The target is the small subunit of exodeoxyribonuclease 7 from a Marinimicrobia bacterium, or possibly one domain of it. Its binding site runs along helices from Phe9 to Lys65 and includes the loop from Asn27 to Ser29. The binder is a helical miniprotein of 89 residues.

Target sequence: MTKEKSFKFESAMEELEKIVAQLEEENSSLEKSLELYEKGVKIAEKLRKHLDDAEQRIEVLKKSKNSSSDVEDPVD

Starting binder sequence: SEELEEIEEELRRLEIEIKRMAAEDFKAYIEWVKVVELLLENGEVDVDLIKEPKKKFEEISDKLEKLIEKYFKKKKLKEELKEKKKKKQ

Predicted structure:
């Protein structure tokens, strides 16, 4: 399960944390802050597929725990 | 001109809000990702634990996007008013 957490995932998280630190620097102009924001959006897009897959997997696990009482849905 | 001064003041307020909210946006996203990863690693199925960080991120992102749009719309209006002033020469 953790093998989908590739080098790219950990690197992307680290990059995003660095962008937050840079955004919190008080001397940034708005132009620089928007450039950092755009860079961060691109990193977040790389993480988005991983997030979507992980959330879907959690939903499957939730349904599996409830399914013993829900096996009779086909009665409709 | 009073109109230009009002626009410049609004731009300064938006600038402050945008800078702050950009940092908060990614902090919320990072928190959401971390909660999802922790649940998955532990085999936890309580999906209610991810709803709050996800919703917080989505709300901040929506607000930030609207602020940025408002900023550039006002900035464009400022430039148009300056061009009208030059053409009256």
């Amino acid at each position: 399960m953790t093998k989908e957490k590739s080098f790219k995932f950990e690197s992307a998280m680290e990059e995003l944390e660095k962008i937050v630190a840079q955004l919190e620097e008080e001397n940034s102009s708005l132009e620089k802050s928007l450039e950092l924001y755009e860079k961060g959006v691109k990193i977040a897009e790389k993480l988005r597929k991983h997030l979507d897959d992980a959330e879907q997997r959690i939903e499957v696990l939730k349904k599996s725990k409830n399914s013993s009482s829900d096996v009779e849905d086909p009665v409709d | 001109s009073e109109e230009l001064e009002e626009i410049e003041e609004e731009l300064r307020r938006l600038e402050i809000e945008i800078k702050r909210m950009a940092a908060e946006d990614f902090k919320a996203y990072i928190e959401w990702v971390k909660v999802v990863e922790l649940l998955l690693e532990n085999g936890e199925v309580d999906v209610d634990l991810i709803k709050e960080p996800k919703k917080k991120f989505e709300e901040i992102s929506d607000k930030l996007e609207k602020l940025i749009e408002k900023y550039f719309k006002k900035k464009k209006l400022k430039e148009e008013l300056k061009e009208k002033k030059k053409k009256k020469q």

All structures and outcomes below are model predictions, and none has been checked by experiment. Mutations are always in the binder, and each round is made from and compared with the running best.

## Round 1

Ile30→Leu/Leu40→Glu/Val47→Leu alters residues lying against the target's Met13, Leu16 and Glu17 (position 30), Ala54 and Arg57 (40), and Ile58 and Lys62 (47). The design comes out ahead in the prediction and becomes the running best, carrying all three mutations forward.

The binder's Leu30 keeps the same partners, and its Leu47 meets the target's Ile58 and Glu59. Its Glu40 forms a salt bridge with the target's Arg57, a plausible source of the gain, though not an isolated one.

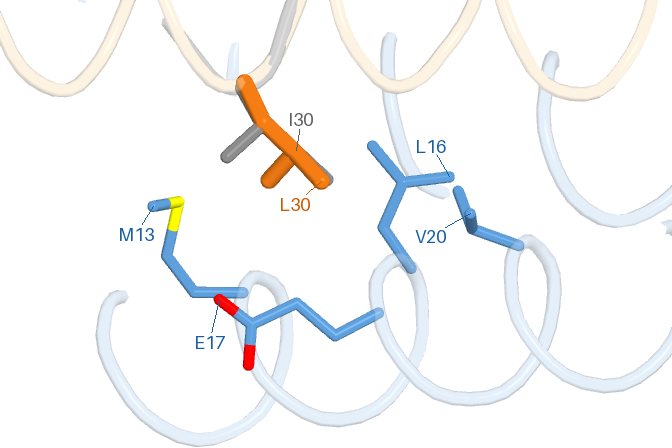
Ile30→Leu beside the target's Met13, Leu16 and Glu17, with the old side chain gray, the new one orange and target residues blue. These views use one predicted model apiece and draw its polar contacts as dashes; the text goes by what most predictions agree on, which may be fewer bonds.

## Round 2

In Lys19→Gln/Tyr29→Glu/Val33→Leu, the original lysine hydrogen-bonds to the target's Ser28 backbone, and the valine touches its Phe9, Met13 and Leu51. The tyrosine rests on the target's Ala44, Leu47 and Leu51 and hydrogen-bonds to the backbone at Ala44 and Arg48. Predicted affinity is far lower.

The new leucine adds the target's Leu47, but the glutamine loses the Ser28 bond. The glutamate pairs with the target's Arg48 while leaving both leucines, probably a poor trade on a largely nonpolar patch.

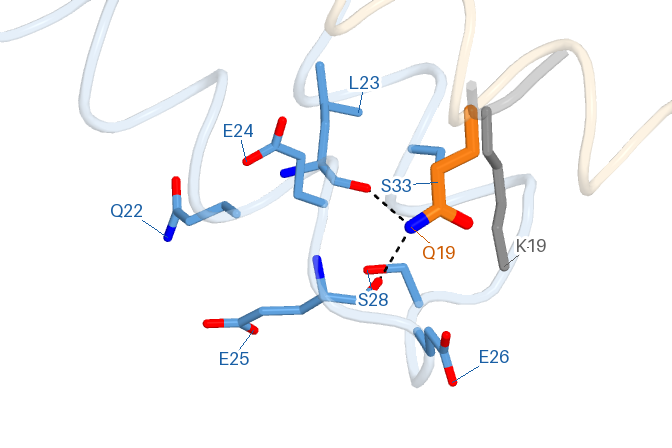
Lys19→Gln with the target's Leu23, Ser28 and Ser33.

## Round 3

Lys27→Arg/Val45→Leu replaces a lysine that touches the target's Val20 and pairs with its Glu24, and a loop valine lying against its Leu61, Lys62 and Lys65. The variant ranks lower.

Arginine keeps the lysine's contacts, and leucine loses the target's Lys62. These small differences do not clearly explain the result.

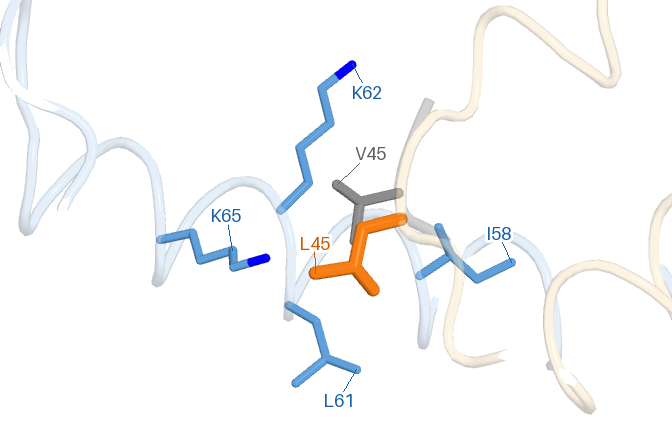
Val45→Leu with the target's Leu61, Lys62 and Lys65.

## Round 4

Glu15→Gln/Lys19→Arg/Tyr71→Arg changes three residues that touch the target's Leu30, including the lysine bonded to its Ser28 backbone. This design falls behind in the prediction.

The glutamine takes over the Ser28 bond, while the binder's Arg19 bonds to the target's Leu23 backbone and pairs with its Glu26. However, the binder's Ile18 and Phe72 lose the target's Leu30 and Leu34, respectively, so lost nonpolar packing may outweigh the polar gains.

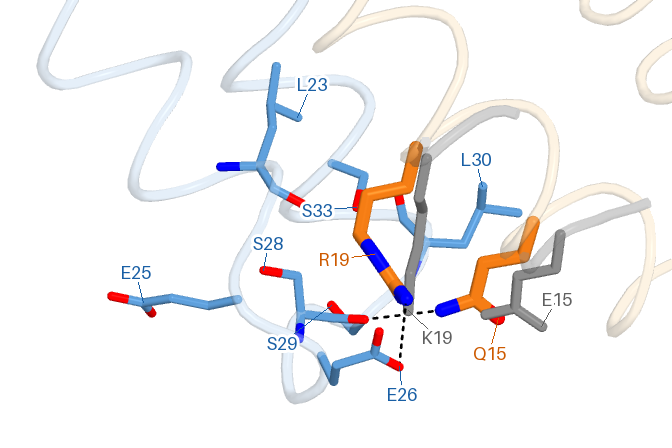
Lys19→Arg/Glu15→Gln with the target's Leu23, Glu26, Ser28 and Leu30.

## Round 5

Leu30→Ser/Glu40→Gln removes the leucine set against the target's Met13, Leu16 and Glu17, and the glutamate paired with its Arg57. By the model, the variant is much less likely to bind.

Serine only grazes the target's Met13 and Leu16, and neutral glutamine retains just its Ala54. Either the unfilled hydrophobic site or the missing salt bridge could be responsible.

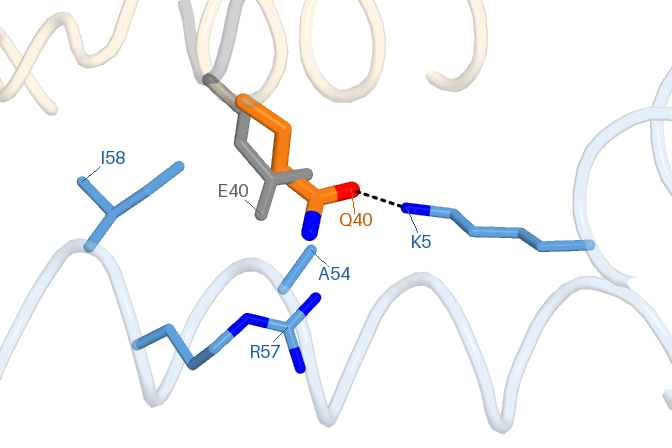
Glu40→Gln with the target's Ala54, Arg57 and Ile58.

## Round 6

Phe26→Val/Leu47→Arg replaces a ring nestled among the target's Leu16, Ile19, Leu23, Tyr37, Gly40 and Val41, and a leucine touching its Ile58 and Glu59. Predicted affinity drops.

Valine picks up the target's Val20 but no longer reaches its Leu16, Ile19 or Val41. Arginine exchanges the leucine's packing for a salt bridge with the target's Glu55. Reduced nonpolar burial is the likely cost.

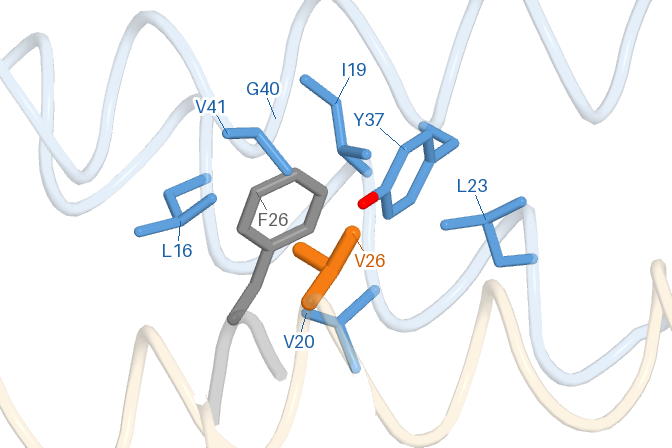
Phe26→Val with the target's Leu16, Val20, Leu23 and Tyr37.

## Round 7

Lys19→Thr/Tyr29→Met/Val36→Lys changes the lysine bonded to the target's Ser28, the tyrosine over its Ala44, Leu47 and Leu51, and a valine touching its Leu51 and Glu55. The design ranks far lower.

Threonine bonds to the target's Ser33 instead, and methionine lies against its Leu16, Ala44, Leu47 and Arg48. The new Lys36 sits by the target's Leu51 and Ala54, and the binder's Glu40 loses its salt bridge. A positive charge on this nonpolar surface may be disruptive, though it is not tested alone.

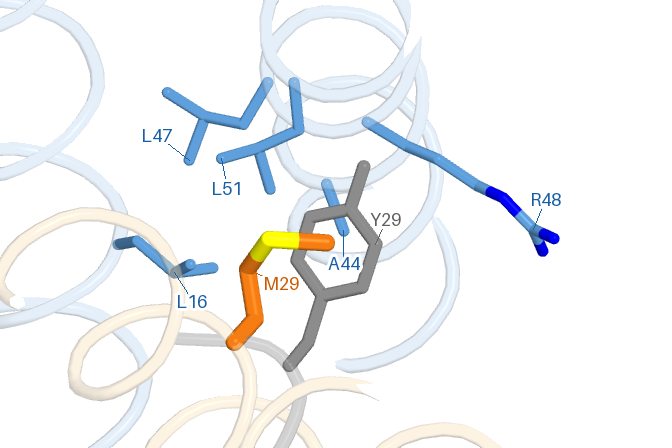
Tyr29→Met with the target's Leu16, Ala44, Leu47 and Arg48.

## Round 8

In Glu37→Ile/Leu39→Trp/Leu47→Tyr, the original residues touch the target's Phe9 (position 37), graze its Ile58 (39), and meet its Ile58 and Glu59 (47). The ranking is about the same, so the mutations are not kept.

Isoleucine adds the target's Met13, tryptophan covers its Ala54, Arg57 and Ile58, and tyrosine reaches its Leu61 and Lys62. Neighbouring binder residues lose contacts, which may offset the added packing.

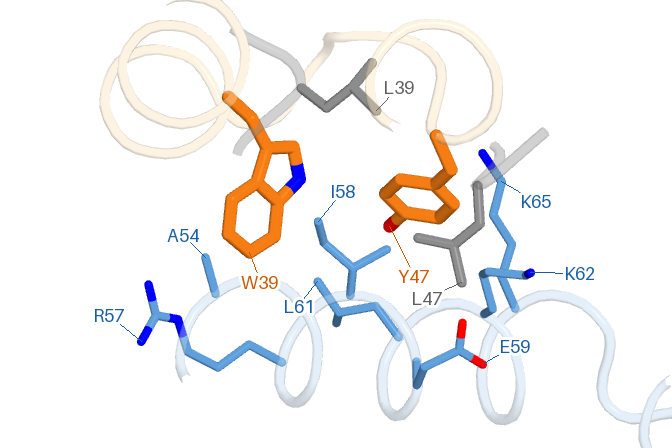
Leu47→Tyr/Leu39→Trp with the target's Arg57, Ile58, Leu61 and Lys62.

## Round 9

Ala22→Asn/Lys27→Phe/Glu40→Gln alters an alanine touching the target's Leu23 and the residues paired with its Glu24 and Arg57. The variant comes out far behind in the prediction.

Asparagine gains the target's Tyr37 and a bond to its Ser33 backbone, but phenylalanine merely brushes its Val20. Both salt bridges disappear, probably accounting for much of the decline.

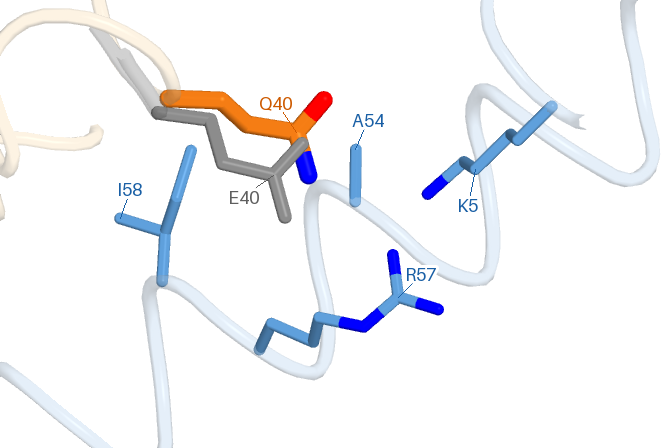
Glu40→Gln near the target's Ala54, Arg57 and Ile58.

## Round 10

Ala23→Trp/Tyr29→Val/Tyr71→Met replaces an alanine just within reach of the target's Val20, Leu23 and Glu24, the tyrosine over its Ala44, Leu47 and Leu51, and the tyrosine on its Leu30. Binding is much less likely, by the model.

The binder cannot be placed reliably, so no new contacts can be described. Crowding by tryptophan or a gap left by valine is possible, but both are conjecture.

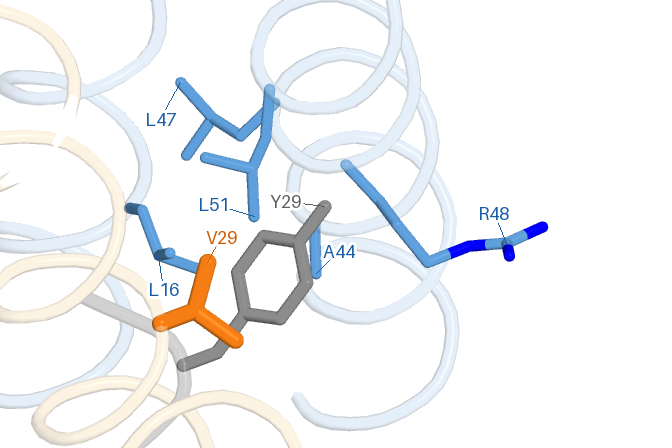
Tyr29→Val with the target's Ala44, Leu47 and Leu51.

## Round 11

Phe26→Leu/Val45→Ile exchanges the ring lying between the target's Leu16, Leu23 and Tyr37, and the valine against its Leu61, Lys62 and Lys65. Predicted affinity is essentially unchanged, and the running best stays.

Leucine retains the target's Leu16, Tyr37 and Gly40, while isoleucine shifts to its Ile58. Position 26 apparently needs no aromatic ring if the side chain reaches far enough.

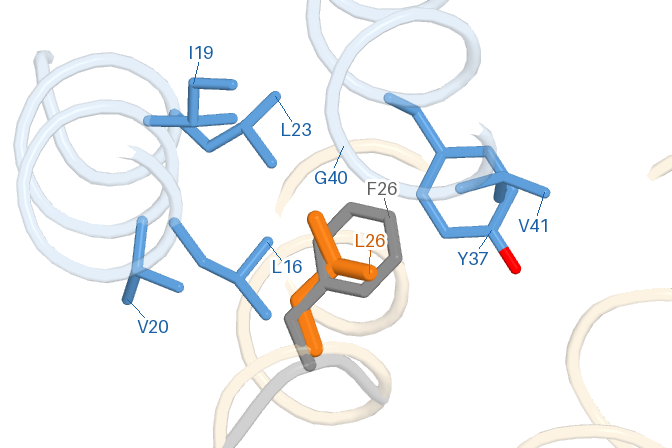
Phe26→Leu with the target's Leu16, Tyr37 and Gly40.

## Round 12

Lys27→Met/Leu30→His changes the lysine paired with the target's Glu24 and the leucine on its Met13, Leu16 and Glu17. The design ranks much lower.

Methionine keeps only the target's Val20. Histidine hydrogen-bonds to the target's Glu17 but loses its Leu16, and the binder's Lys34 no longer pairs with that glutamate. The new bond probably cannot repay the lost packing and charge pairing.

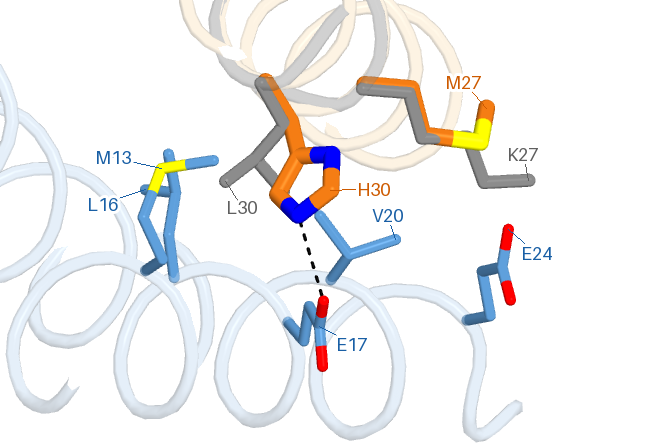
Leu30→His/Lys27→Met with the target's Met13, Leu16, Glu17, Val20 and Glu24.

## Round 13

Val45→Thr/Tyr71→Phe alters the valine against the target's Leu61, Lys62 and Lys65, and the tyrosine on its Leu30. The variant draws roughly level in the prediction and is not adopted.

Both replacements preserve shape and contacts, suggesting that a hydroxyl matters little at either position.

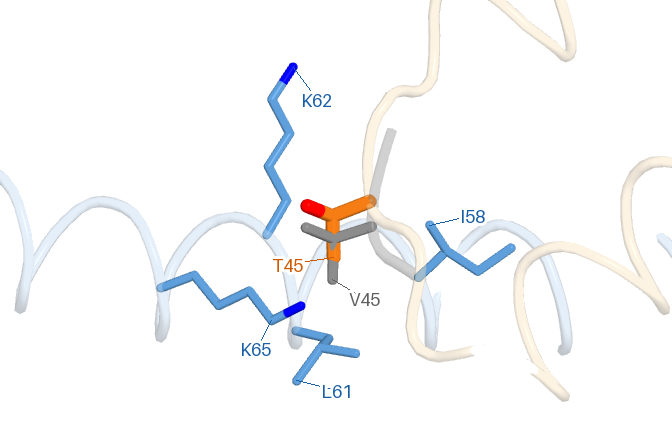
Val45→Thr with the target's Leu61, Lys62 and Lys65.

## Round 14

Phe26→Ala/Tyr29→Glu/Val45→Ala removes the ring beside the target's Leu16 and Tyr37, the ring over its Ala44, Leu47 and Leu51, and the valine by its Leu61. Predicted affinity is lower.

Both alanines make only glancing contact, and the glutamate again gives up the target's leucines while pairing with its Arg48. Lost hydrophobic packing is the likely cause, although it does not explain why the drop is smaller than in round 2.

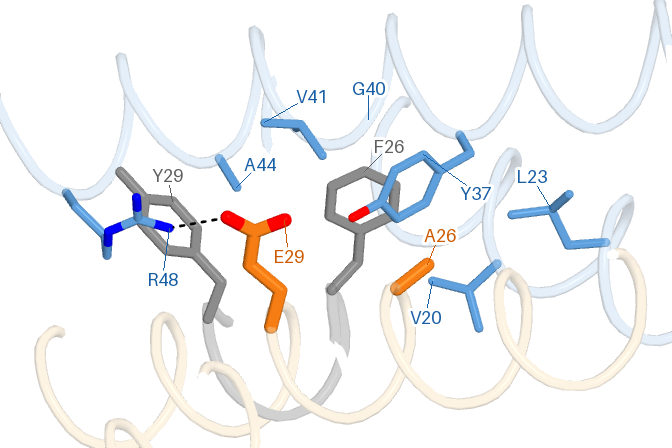
Phe26→Ala/Tyr29→Glu with the target's Leu23, Tyr37, Ala44 and Arg48.

## Round 15

Tyr29→Met/Val45→Gly replaces the tyrosine bonded to the target's Ala44 and Arg48 backbone, and the valine against its Leu61, Lys62 and Lys65. The design ranks about the same and is not carried forward.

Methionine loses those bonds but packs against the target's Leu16, Ala44, Leu47, Arg48 and Leu51. Glycine makes only a backbone hydrogen bond to the target's Lys62. Methionine thus seems acceptable, which points to the other mutations in round 7.

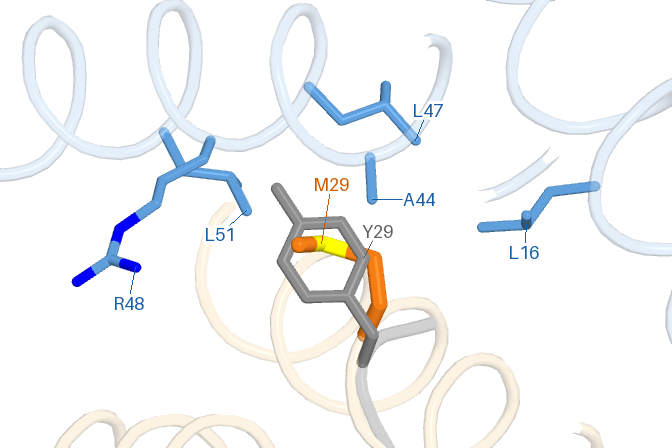
Tyr29→Met with the target's Leu16, Ala44, Leu47, Arg48 and Leu51.

## Round 16

Ala22→Ile/Tyr29→Met changes the alanine touching the target's Leu23 and the tyrosine over its Ala44, Leu47 and Leu51. Predicted affinity is higher, and this becomes the running best.

Isoleucine spans the target's Leu23, Ser33 and Tyr37, and methionine again reaches its Leu16. As in round 15, the binder's Lys54 and Glu58 pair with the target's Glu55 and Arg48, while the binder's Lys34 loses the target's Glu17. That comparison suggests the added packing at position 22 helps, but the two designs also differ at position 45.

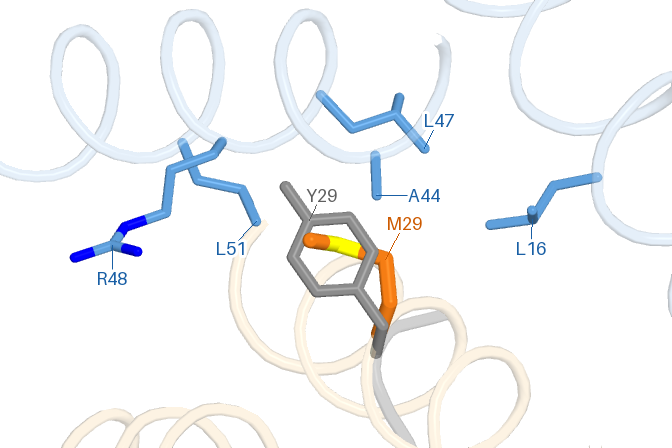
Tyr29→Met beside the target's Leu16, Ala44, Leu47 and Arg48.

## What the predictions favor

The best design overall comes from round 16. It carries Ala22→Ile/Tyr29→Met/Ile30→Leu/Leu40→Glu/Val47→Leu, ranks above the start, and has a confidently predicted interface.

Final binder sequence: SEELEEIEEELRRLEIEIKRMIAEDFKAMLEWVKVVELLEENGEVDLDLIKEPKKKFEEISDKLEKLIEKYFKKKKLKEELKEKKKKKQ

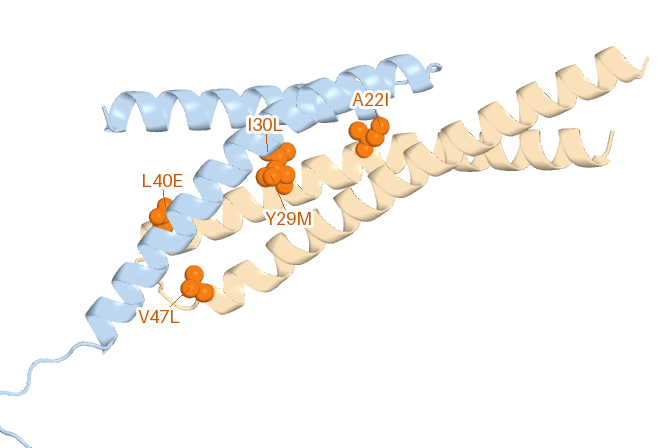
The final complex, with the target pale blue, the binder pale orange and side chains that differ from the start as orange spheres.

The predictions favor a nonpolar stripe along the binder's first helix. This means isoleucine at 22 against the target's Leu23 and Tyr37, phenylalanine or leucine at 26 and methionine or tyrosine at 29 over the groove by its Leu16 and Ala44, and leucine at 30 on its Met13. Valines at 33 and 36 continue the stripe over the target's Leu51, and leucine or tyrosine at 47 covers its Ile58.

At the edges, the model prefers the binder's Lys19 near the target's loop, its Lys27 opposite the target's Glu24, and its Glu40 opposite the target's Arg57. Binder position 45 appears fairly tolerant, and either tyrosine or phenylalanine serves at 71.

Although no mutation was tested alone, the predictions argue against small side chains at 26, polar or charged ones at 29, 30 and 36, and neutral ones at 27 and 40. A new salt bridge or hydrogen bond gained at the expense of hydrophobic packing generally accompanies lower predicted affinity.